Scientist: The target is a heme-binding protein, or possibly one domain of it: MTFKYLVASLAIGLSTSAFASPDLPRHADLDLKTARLLADSALSNCSGTVSVLDRGGNLLVTLRGDGIGPHNTAASQRKAYTALSTKTPTRLFAERARSNPETVNLNTLDELLLLGGGIPLFAGTELVGAMGVAGSGGGEQDESCATKAAEKAGLTLTRSQ

The starting design is an 88-residue minibinder: SSRAERYARIAQLGKQARQLKKQNLGDQDVQEVIAELMDILYWISGAPPEEVKARVDKMLKKIDKKLKNNPEMRDILKEVARQIRATA

This is the structural model for those sequences.
């Protein structure tokens, strides 16, 4: 990196912070209050286990429906993480990956689950988190449960323009 | 013990399905069948047994149709499907 920006400071003094903190982007992030509303809404209309992540992939909430098998806890988290990582609903991403050699190999990563039921969460133009549902009737039903919860919370599966 | 045995079988079937998925990355029909079987498997504990059995019966027909030209994987995935049905 050249020092051409340092030259602009010499006329005033040499104390310019050529190494000053960069003007880093700022992003909205999902909070616990909204994550609880998402999870409660999903389970009010569906069975299953739901997990909600913030933008950074931190688990905000996991709720297991009564009688839902324990294997669905990790499944819902992995679906949410897959949706966050790809910014894509996991059913659509899994379909595309099956015919793409470079992306089908993502099936070897234990933290991902290329099955329907995970969705990214956008507030307007910003990715703010993701959620995953497992155990409600298959990947299409799992996705529907998540989608309806997101819509009720005023969030979308795609970035608005 | 029967509940614990059922959950252990679900976990073993899930592990088997994931391994088969890794072993067949280049076969789109096998990938689709395994994904649908895993969807059923993740649904099994919260579902009425008769609905699980009905969906597996549909899957057995789909496996025959989609994998008619891959009898080794057809037979393997039909056995996985039968084990899911028995676990329901």
């Amino acid at each position: 990196m050249t020092f051409k920006y340092l030259v602009a400071s010499l006329a005033i003094g040499l104390s310019t912070s050529a190494f000053a903190s960069p003007d880093l982007p700022r992003h909205a992030d999902l909070d616990l209050k909204t994550a609880r509303l998402l999870a409660d809404s999903a389970l009010s209309n569906c069975s299953g286990t739901v997990s909600v992540l913030d933008r950074g992939g931190n688990l905000l909430v996991t709720l297991r429906g009564d009688g839902i098998g324990p294997h669905n806890t990790a499944a819902s988290q992995r679906k949410a993480y897959t949706a966050l990582s790809t910014k894509t609903p996991t059913r659509l991403f899994a379909e595309r990956a099956r015919s793409n050699p470079e992306t089908v190999n993502l099936n070897t990563l234990d933290e991902l689950l290329l099955l329907g039921g995970g969705i990214p969460l956008f507030a307007g133009t910003e990715l703010v988190g993701a959620m995953g549902v497992a155990g409600s009737g298959g990947g299409e039903q799992d996705e529907s449960c998540a989608t309806k919860a997101a819509e009720k919370a005023g969030l979308t599966l795609t970035r608005s323009q | 013990s029967s509940r614990a045995e059922r959950y252990a079988r679900i976990a073993q079937l899930g592990k088997q399905a994931r391994q088969l998925k890794k072993q067949n990355l280049g076969d789109q029909d096998v990938q689709e069948v395994i994904a649908e079987l895993m969807d059923i498997l993740y649904w099994i504990s919260g579902a009425p047994p008769e609905e699980v059995k009905a969906r597996v019966d549909k899957m057995l027909k789909k496996i025959d149709k989609k994998l008619k030209n891959n009898p080794e994987m057809r037979d393997i995935l039909k056995e996985v499907a039968r084990q899911i049905r028995a676990t329901a």

Where do they meet?

Colleague: The binder mainly uses its first two helices. They face the target's Gly69 to Arg78 stretch, a region running from Arg98 to Leu115, and the glycines around Gly138. All structures here, and whether each substitution strengthens or weakens binding, are computed predictions that no measurement has checked.

Scientist: What does Gln28 to Pro do? That glutamine, in the binder's second helix, rests against the target's Arg98 and Ser99.

Colleague: It is predicted to be helpful and is carried forward. Proline keeps only the Arg98 contact, and binder Glu32 now meets that arginine too. Proline often suits the start of a helix, so it may steady this one.

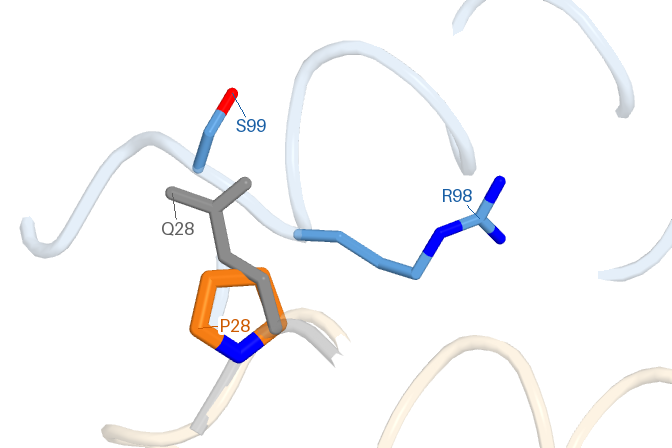
Gln28 to Pro, with the old side chain gray, the new one orange, and target Arg98 and Ser99 blue. Throughout, dashed lines are the polar contacts of just the one model drawn; the text counts only contacts that most of the models share.

Scientist: In the binder's first helix, Tyr7 lies against target Gly69 and Pro70. What about Tyr7 to Ile?

Colleague: Compared with the best design so far, this mutant is predicted to be harmful, so tyrosine stays. Isoleucine touches only Pro70, probably lacking the ring's reach.

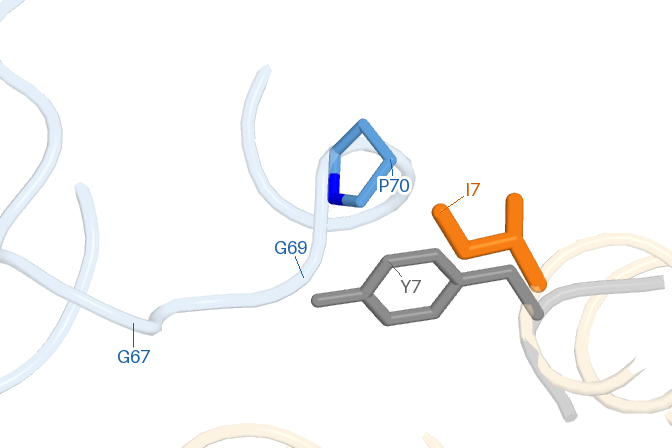
Tyr7 to Ile beside target Gly67, Gly69 and Pro70.

Scientist: And Leu25 to Asn? The leucine sits in a binder loop, against target Val104 and Asn105.

Colleague: That is predicted to be very harmful and is dropped. The mutant has no reliable modelled placement, but a polar amide plausibly makes a poor partner for valine.

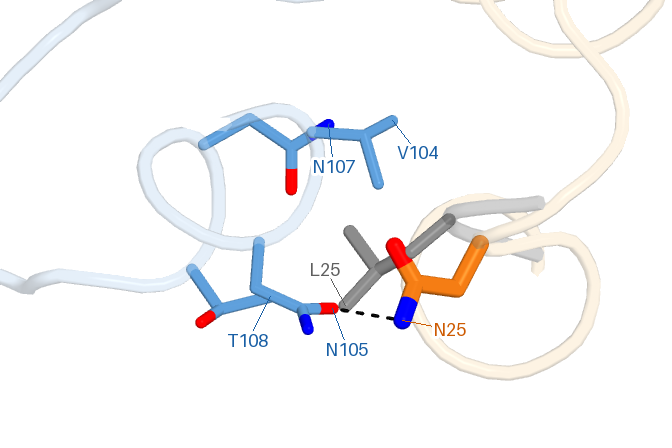
Leu25 to Asn near target Val104 and Asn105.

Scientist: Ala35, in the binder's second helix, only grazes target Arg98 and Leu115. How does Ala35 to Glu fare?

Colleague: Predicted to be very helpful, it joins the best design so far. Glutamate lies against both residues and forms a salt bridge with Arg98, so it likely supplies both reach and complementary charge.

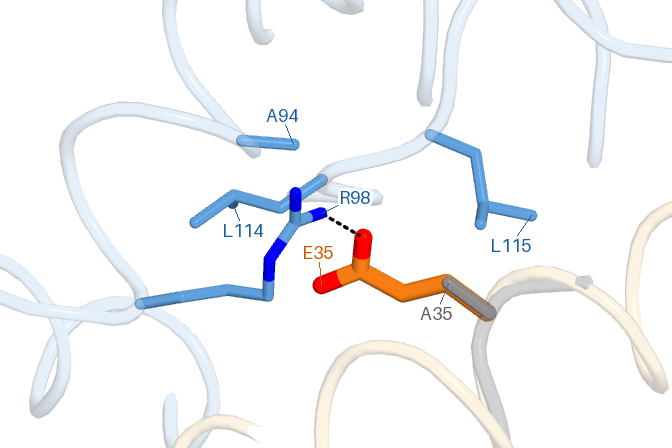
Ala35 to Glu with target Arg98 and Leu115.

Scientist: What about Gly46 to Tyr, where a binder loop just brushes target Gly67 and Ile68?

Colleague: Glycine stays, because the substitution is predicted to be very harmful. No dependable bound arrangement emerges. There may be no room for a ring, or the loop may need glycine's backbone freedom.

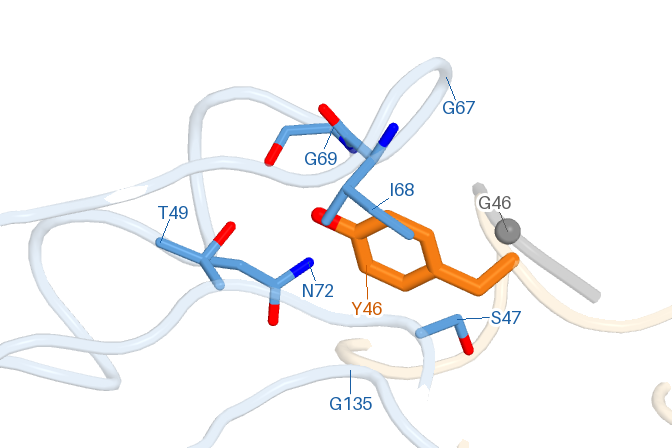
Gly46 to Tyr, laid onto the earlier design's pose near target Gly67 and Ile68.

Scientist: Suppose the binder's contact with target Val104 and Asn105 is changed by Leu25 to His?

Colleague: It is predicted to be very harmful and is set aside. Its position on the target is uncertain, but histidine's polar ring may be unable to replace leucine's hydrophobic contact.

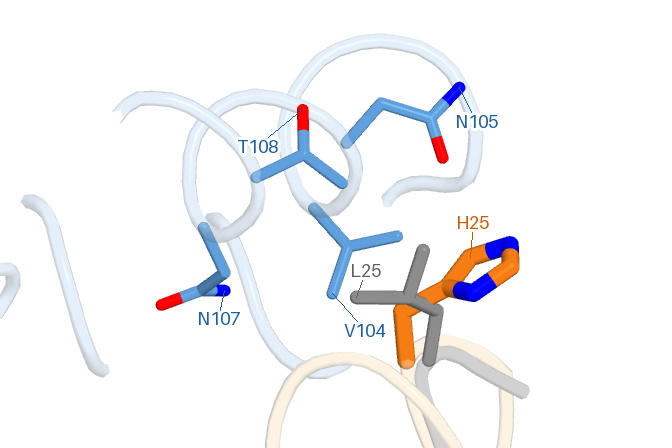
Leu25 to His, overlaid on the earlier design's pose beside target Val104 and Asn105.

Scientist: Binder loop residue Ser45 hydrogen-bonds to the backbone of target Gly69. What happens with Ser45 to Phe?

Colleague: This is predicted to be very harmful, so serine remains. The complex cannot be modelled with confidence. Phenylalanine has no hydroxyl for that bond and probably crowds the target's loop.

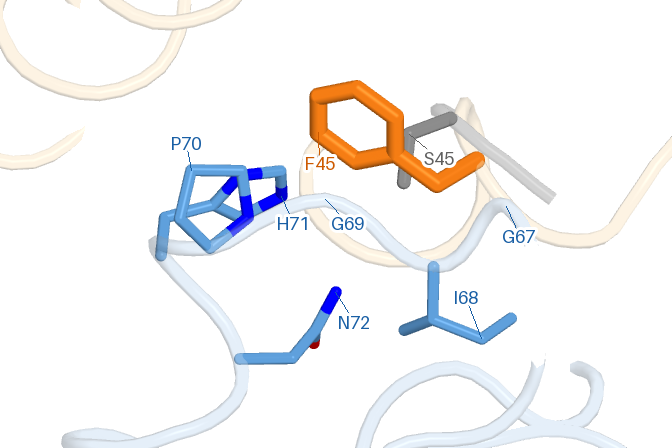
Ser45 to Phe, placed on the earlier design's pose by target Gly69, Pro70 and His71.

Scientist: And Ile44 to Glu? That isoleucine, in the binder's second helix, has no consistent target contact.

Colleague: It is predicted to be harmless but no gain, and is not kept. Glutamate touches target Ile68 and hydrogen-bonds to His71, Asn72 and the Gly69 backbone, while binder Tyr7 gains contact with His71. However, binder Ser45 loses its bond to Gly69, and binder Tyr42 leaves target Leu113. The gains and losses may cancel.

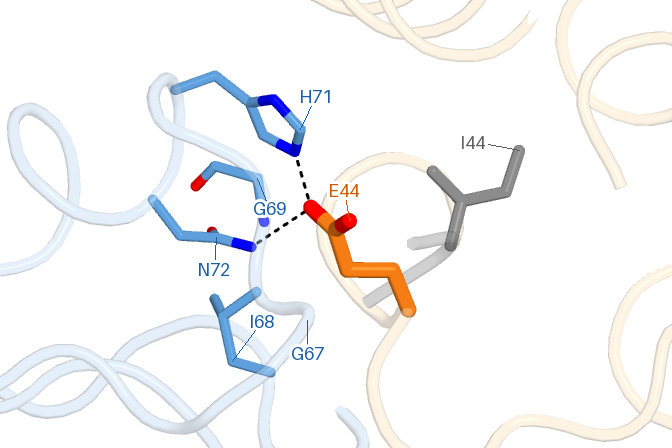
Ile44 to Glu among target Ile68, Gly69, His71 and Asn72.

Scientist: Lys21, in the binder's first helix, leans on target Asn107 and hydrogen-bonds to it. What does Lys21 to Leu do?

Colleague: The swap is predicted to be very harmful, and lysine is retained. Leucine still touches Asn107 but cannot make the hydrogen bond, which suggests that lysine's polar tip matters.

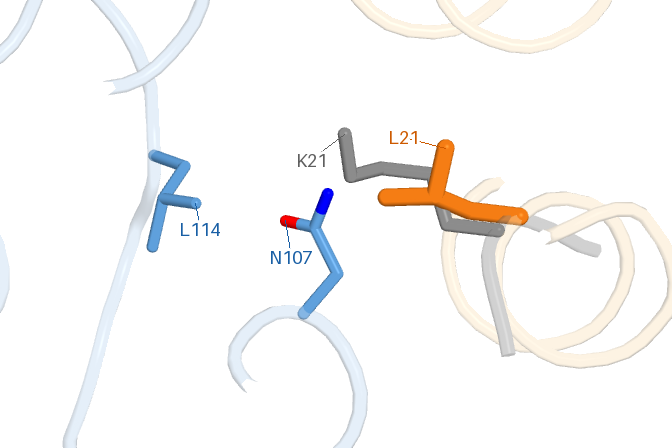
Lys21 to Leu with target Asn107 and Leu114.

Scientist: In the same helix, Gly14 makes no lasting contact with the target. How about Gly14 to Leu?

Colleague: That is predicted to be helpful and enters the best design so far. Leucine reaches target His71, probably adding nonpolar contact with the ring. It also favors a helix more than glycine does.

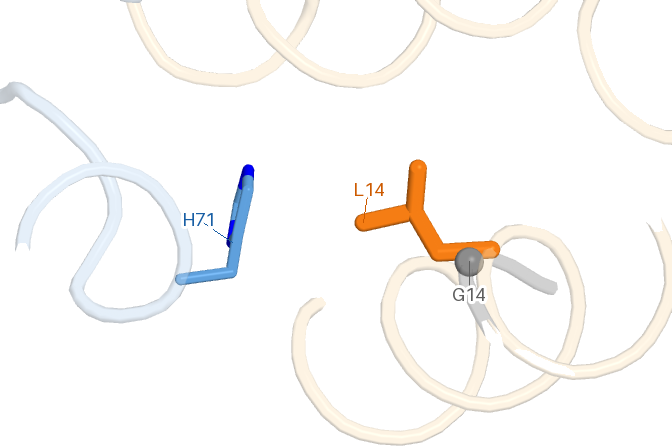
Gly14 to Leu beside target His71.

Scientist: Binder Glu35 touches target Leu115 and forms its salt bridge with Arg98. What follows from Glu35 to Gln?

Colleague: It is predicted to be very harmful, so glutamate stays. Glutamine touches both residues and hydrogen-bonds to Arg98 and the backbone of target Leu114, but the salt bridge is gone. Since the two side chains are similar in size, charge looks decisive.

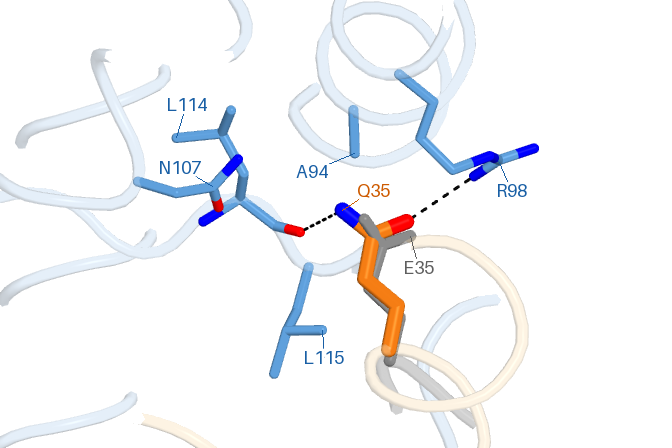
Glu35 to Gln with target Arg98, Leu114 and Leu115.

Scientist: Lys22, in the binder's first helix, contacts target Thr108 and forms a salt bridge with Asp110. What about Lys22 to Val?

Colleague: Predicted to be harmless, it leaves the best design so far unchanged. Valine keeps the Thr108 contact without the bridge, while binder Arg18 gains a hydrogen bond to the Thr108 backbone. That bond may compensate, or the bridge may contribute little.

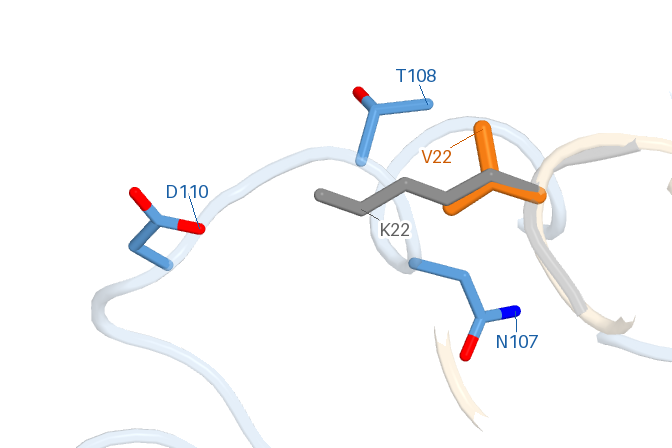
Lys22 to Val near target Thr108 and Asp110.

Scientist: And Lys22 to Arg, facing those same residues?

Colleague: This too is predicted to be harmless, with no advantage, so lysine remains. Arginine preserves both interactions and adds hydrogen bonds to the backbones of target Asn107 and Thr108. Those extra bonds bring no evident benefit, and the position seems tolerant.

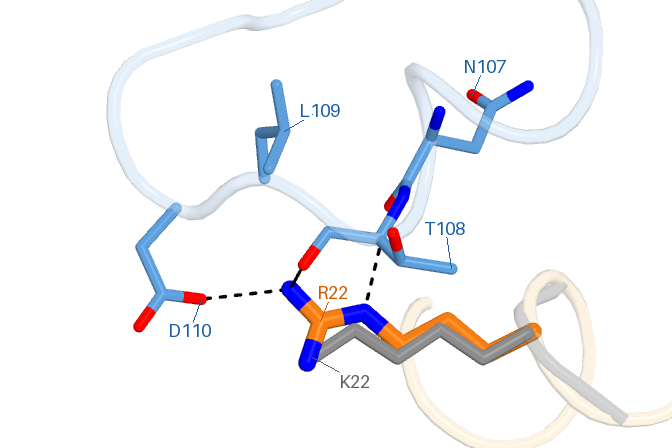
Lys22 to Arg with target Asn107, Thr108 and Asp110.

Scientist: Gln31, in the binder's second helix, sits against target Arg98 and Val104. How does Gln31 to Tyr compare?

Colleague: Tyrosine is predicted to be harmful and is not adopted. It touches the same residues, so the contacts do not explain the loss.

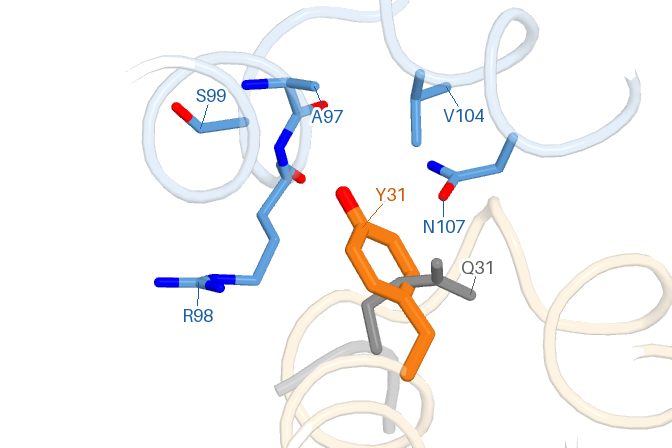
Gln31 to Tyr beside target Arg98 and Val104.

Scientist: Arg18, in the binder's first helix, forms a salt bridge with target Asp110 but lies near the target's positive Arg78. What does Arg18 to Val do?

Colleague: It is predicted to be harmless, about level with arginine, which stays. Valine makes no persistent target contact. Removing an attraction and a repulsion together may leave the balance unchanged.

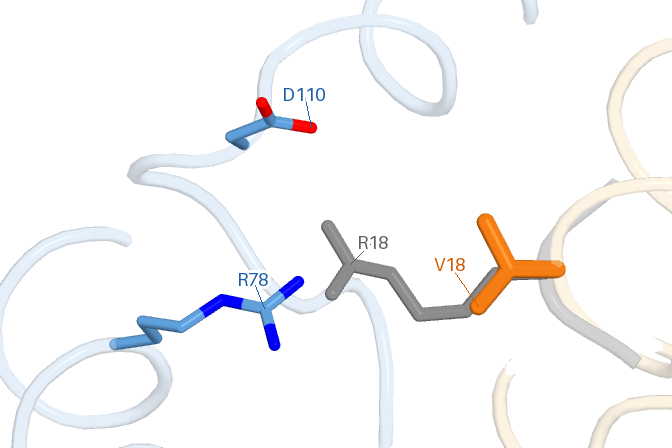
Arg18 to Val with target Arg78 and Asp110.

Scientist: What about Leu25 to Pro, in the binder loop against target Val104 and Asn105?

Colleague: Leucine stays, as proline is predicted to be very harmful. There is no trustworthy model of how the mutant sits. Although nonpolar, proline may lack leucine's reach or distort the loop.

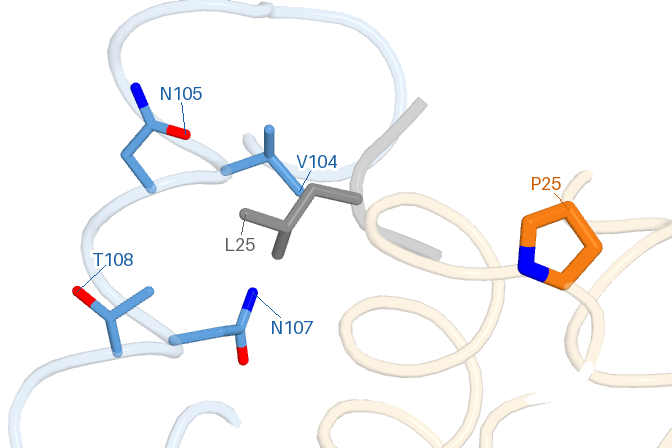
Leu25 to Pro, superimposed on the earlier design's pose near target Val104 and Asn105.

Scientist: Which design is best overall?

Colleague: The one combining Gly14 to Leu, Gln28 to Pro and Ala35 to Glu: SSRAERYARIAQLLKQARQLKKQNLGDPDVQEVIEELMDILYWISGAPPEEVKARVDKMLKKIDKKLKNNPEMRDILKEVARQIRATA

It is predicted to bind far better than the starting design, and its interface is modelled with confidence.

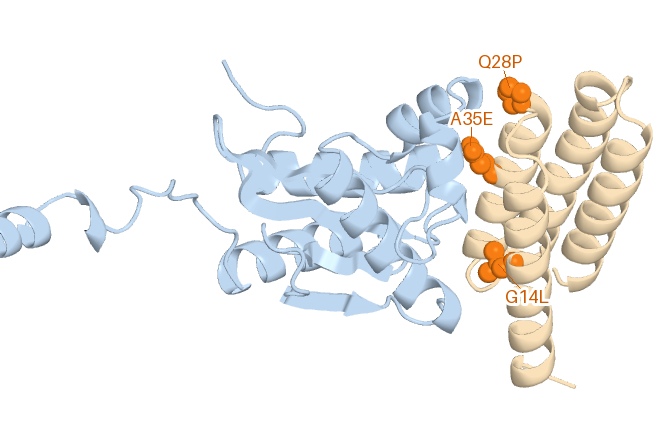
The whole final complex, with the target pale blue, the binder pale orange, and side chains that differ from the start as orange spheres.

Scientist: So what does this target want from a binder?

Colleague: The predictions favor a negative charge at binder position 35 facing target Arg98, a hydrogen-bonding lysine at 21 for target Asn107, and leucine at 25 against target Val104 and Asn105. They also favor leucine at 14 against target His71, tyrosine at 7 across target Gly69 and Pro70, proline at 28 and glutamine at 31. Binder Met38, Asp39, Tyr42 and Trp43 line the interface as well, though no mutant tests them.

Binder positions 18, 22 and 44 tolerate the substitutions tried, and extra hydrogen bonds there bring no predicted gain. The predictions argue against aromatic bulk in place of the binder's small Ser45 and Gly46, polar residues or proline at 25, and losing either the hydrogen bond at 21 or the charge at 35.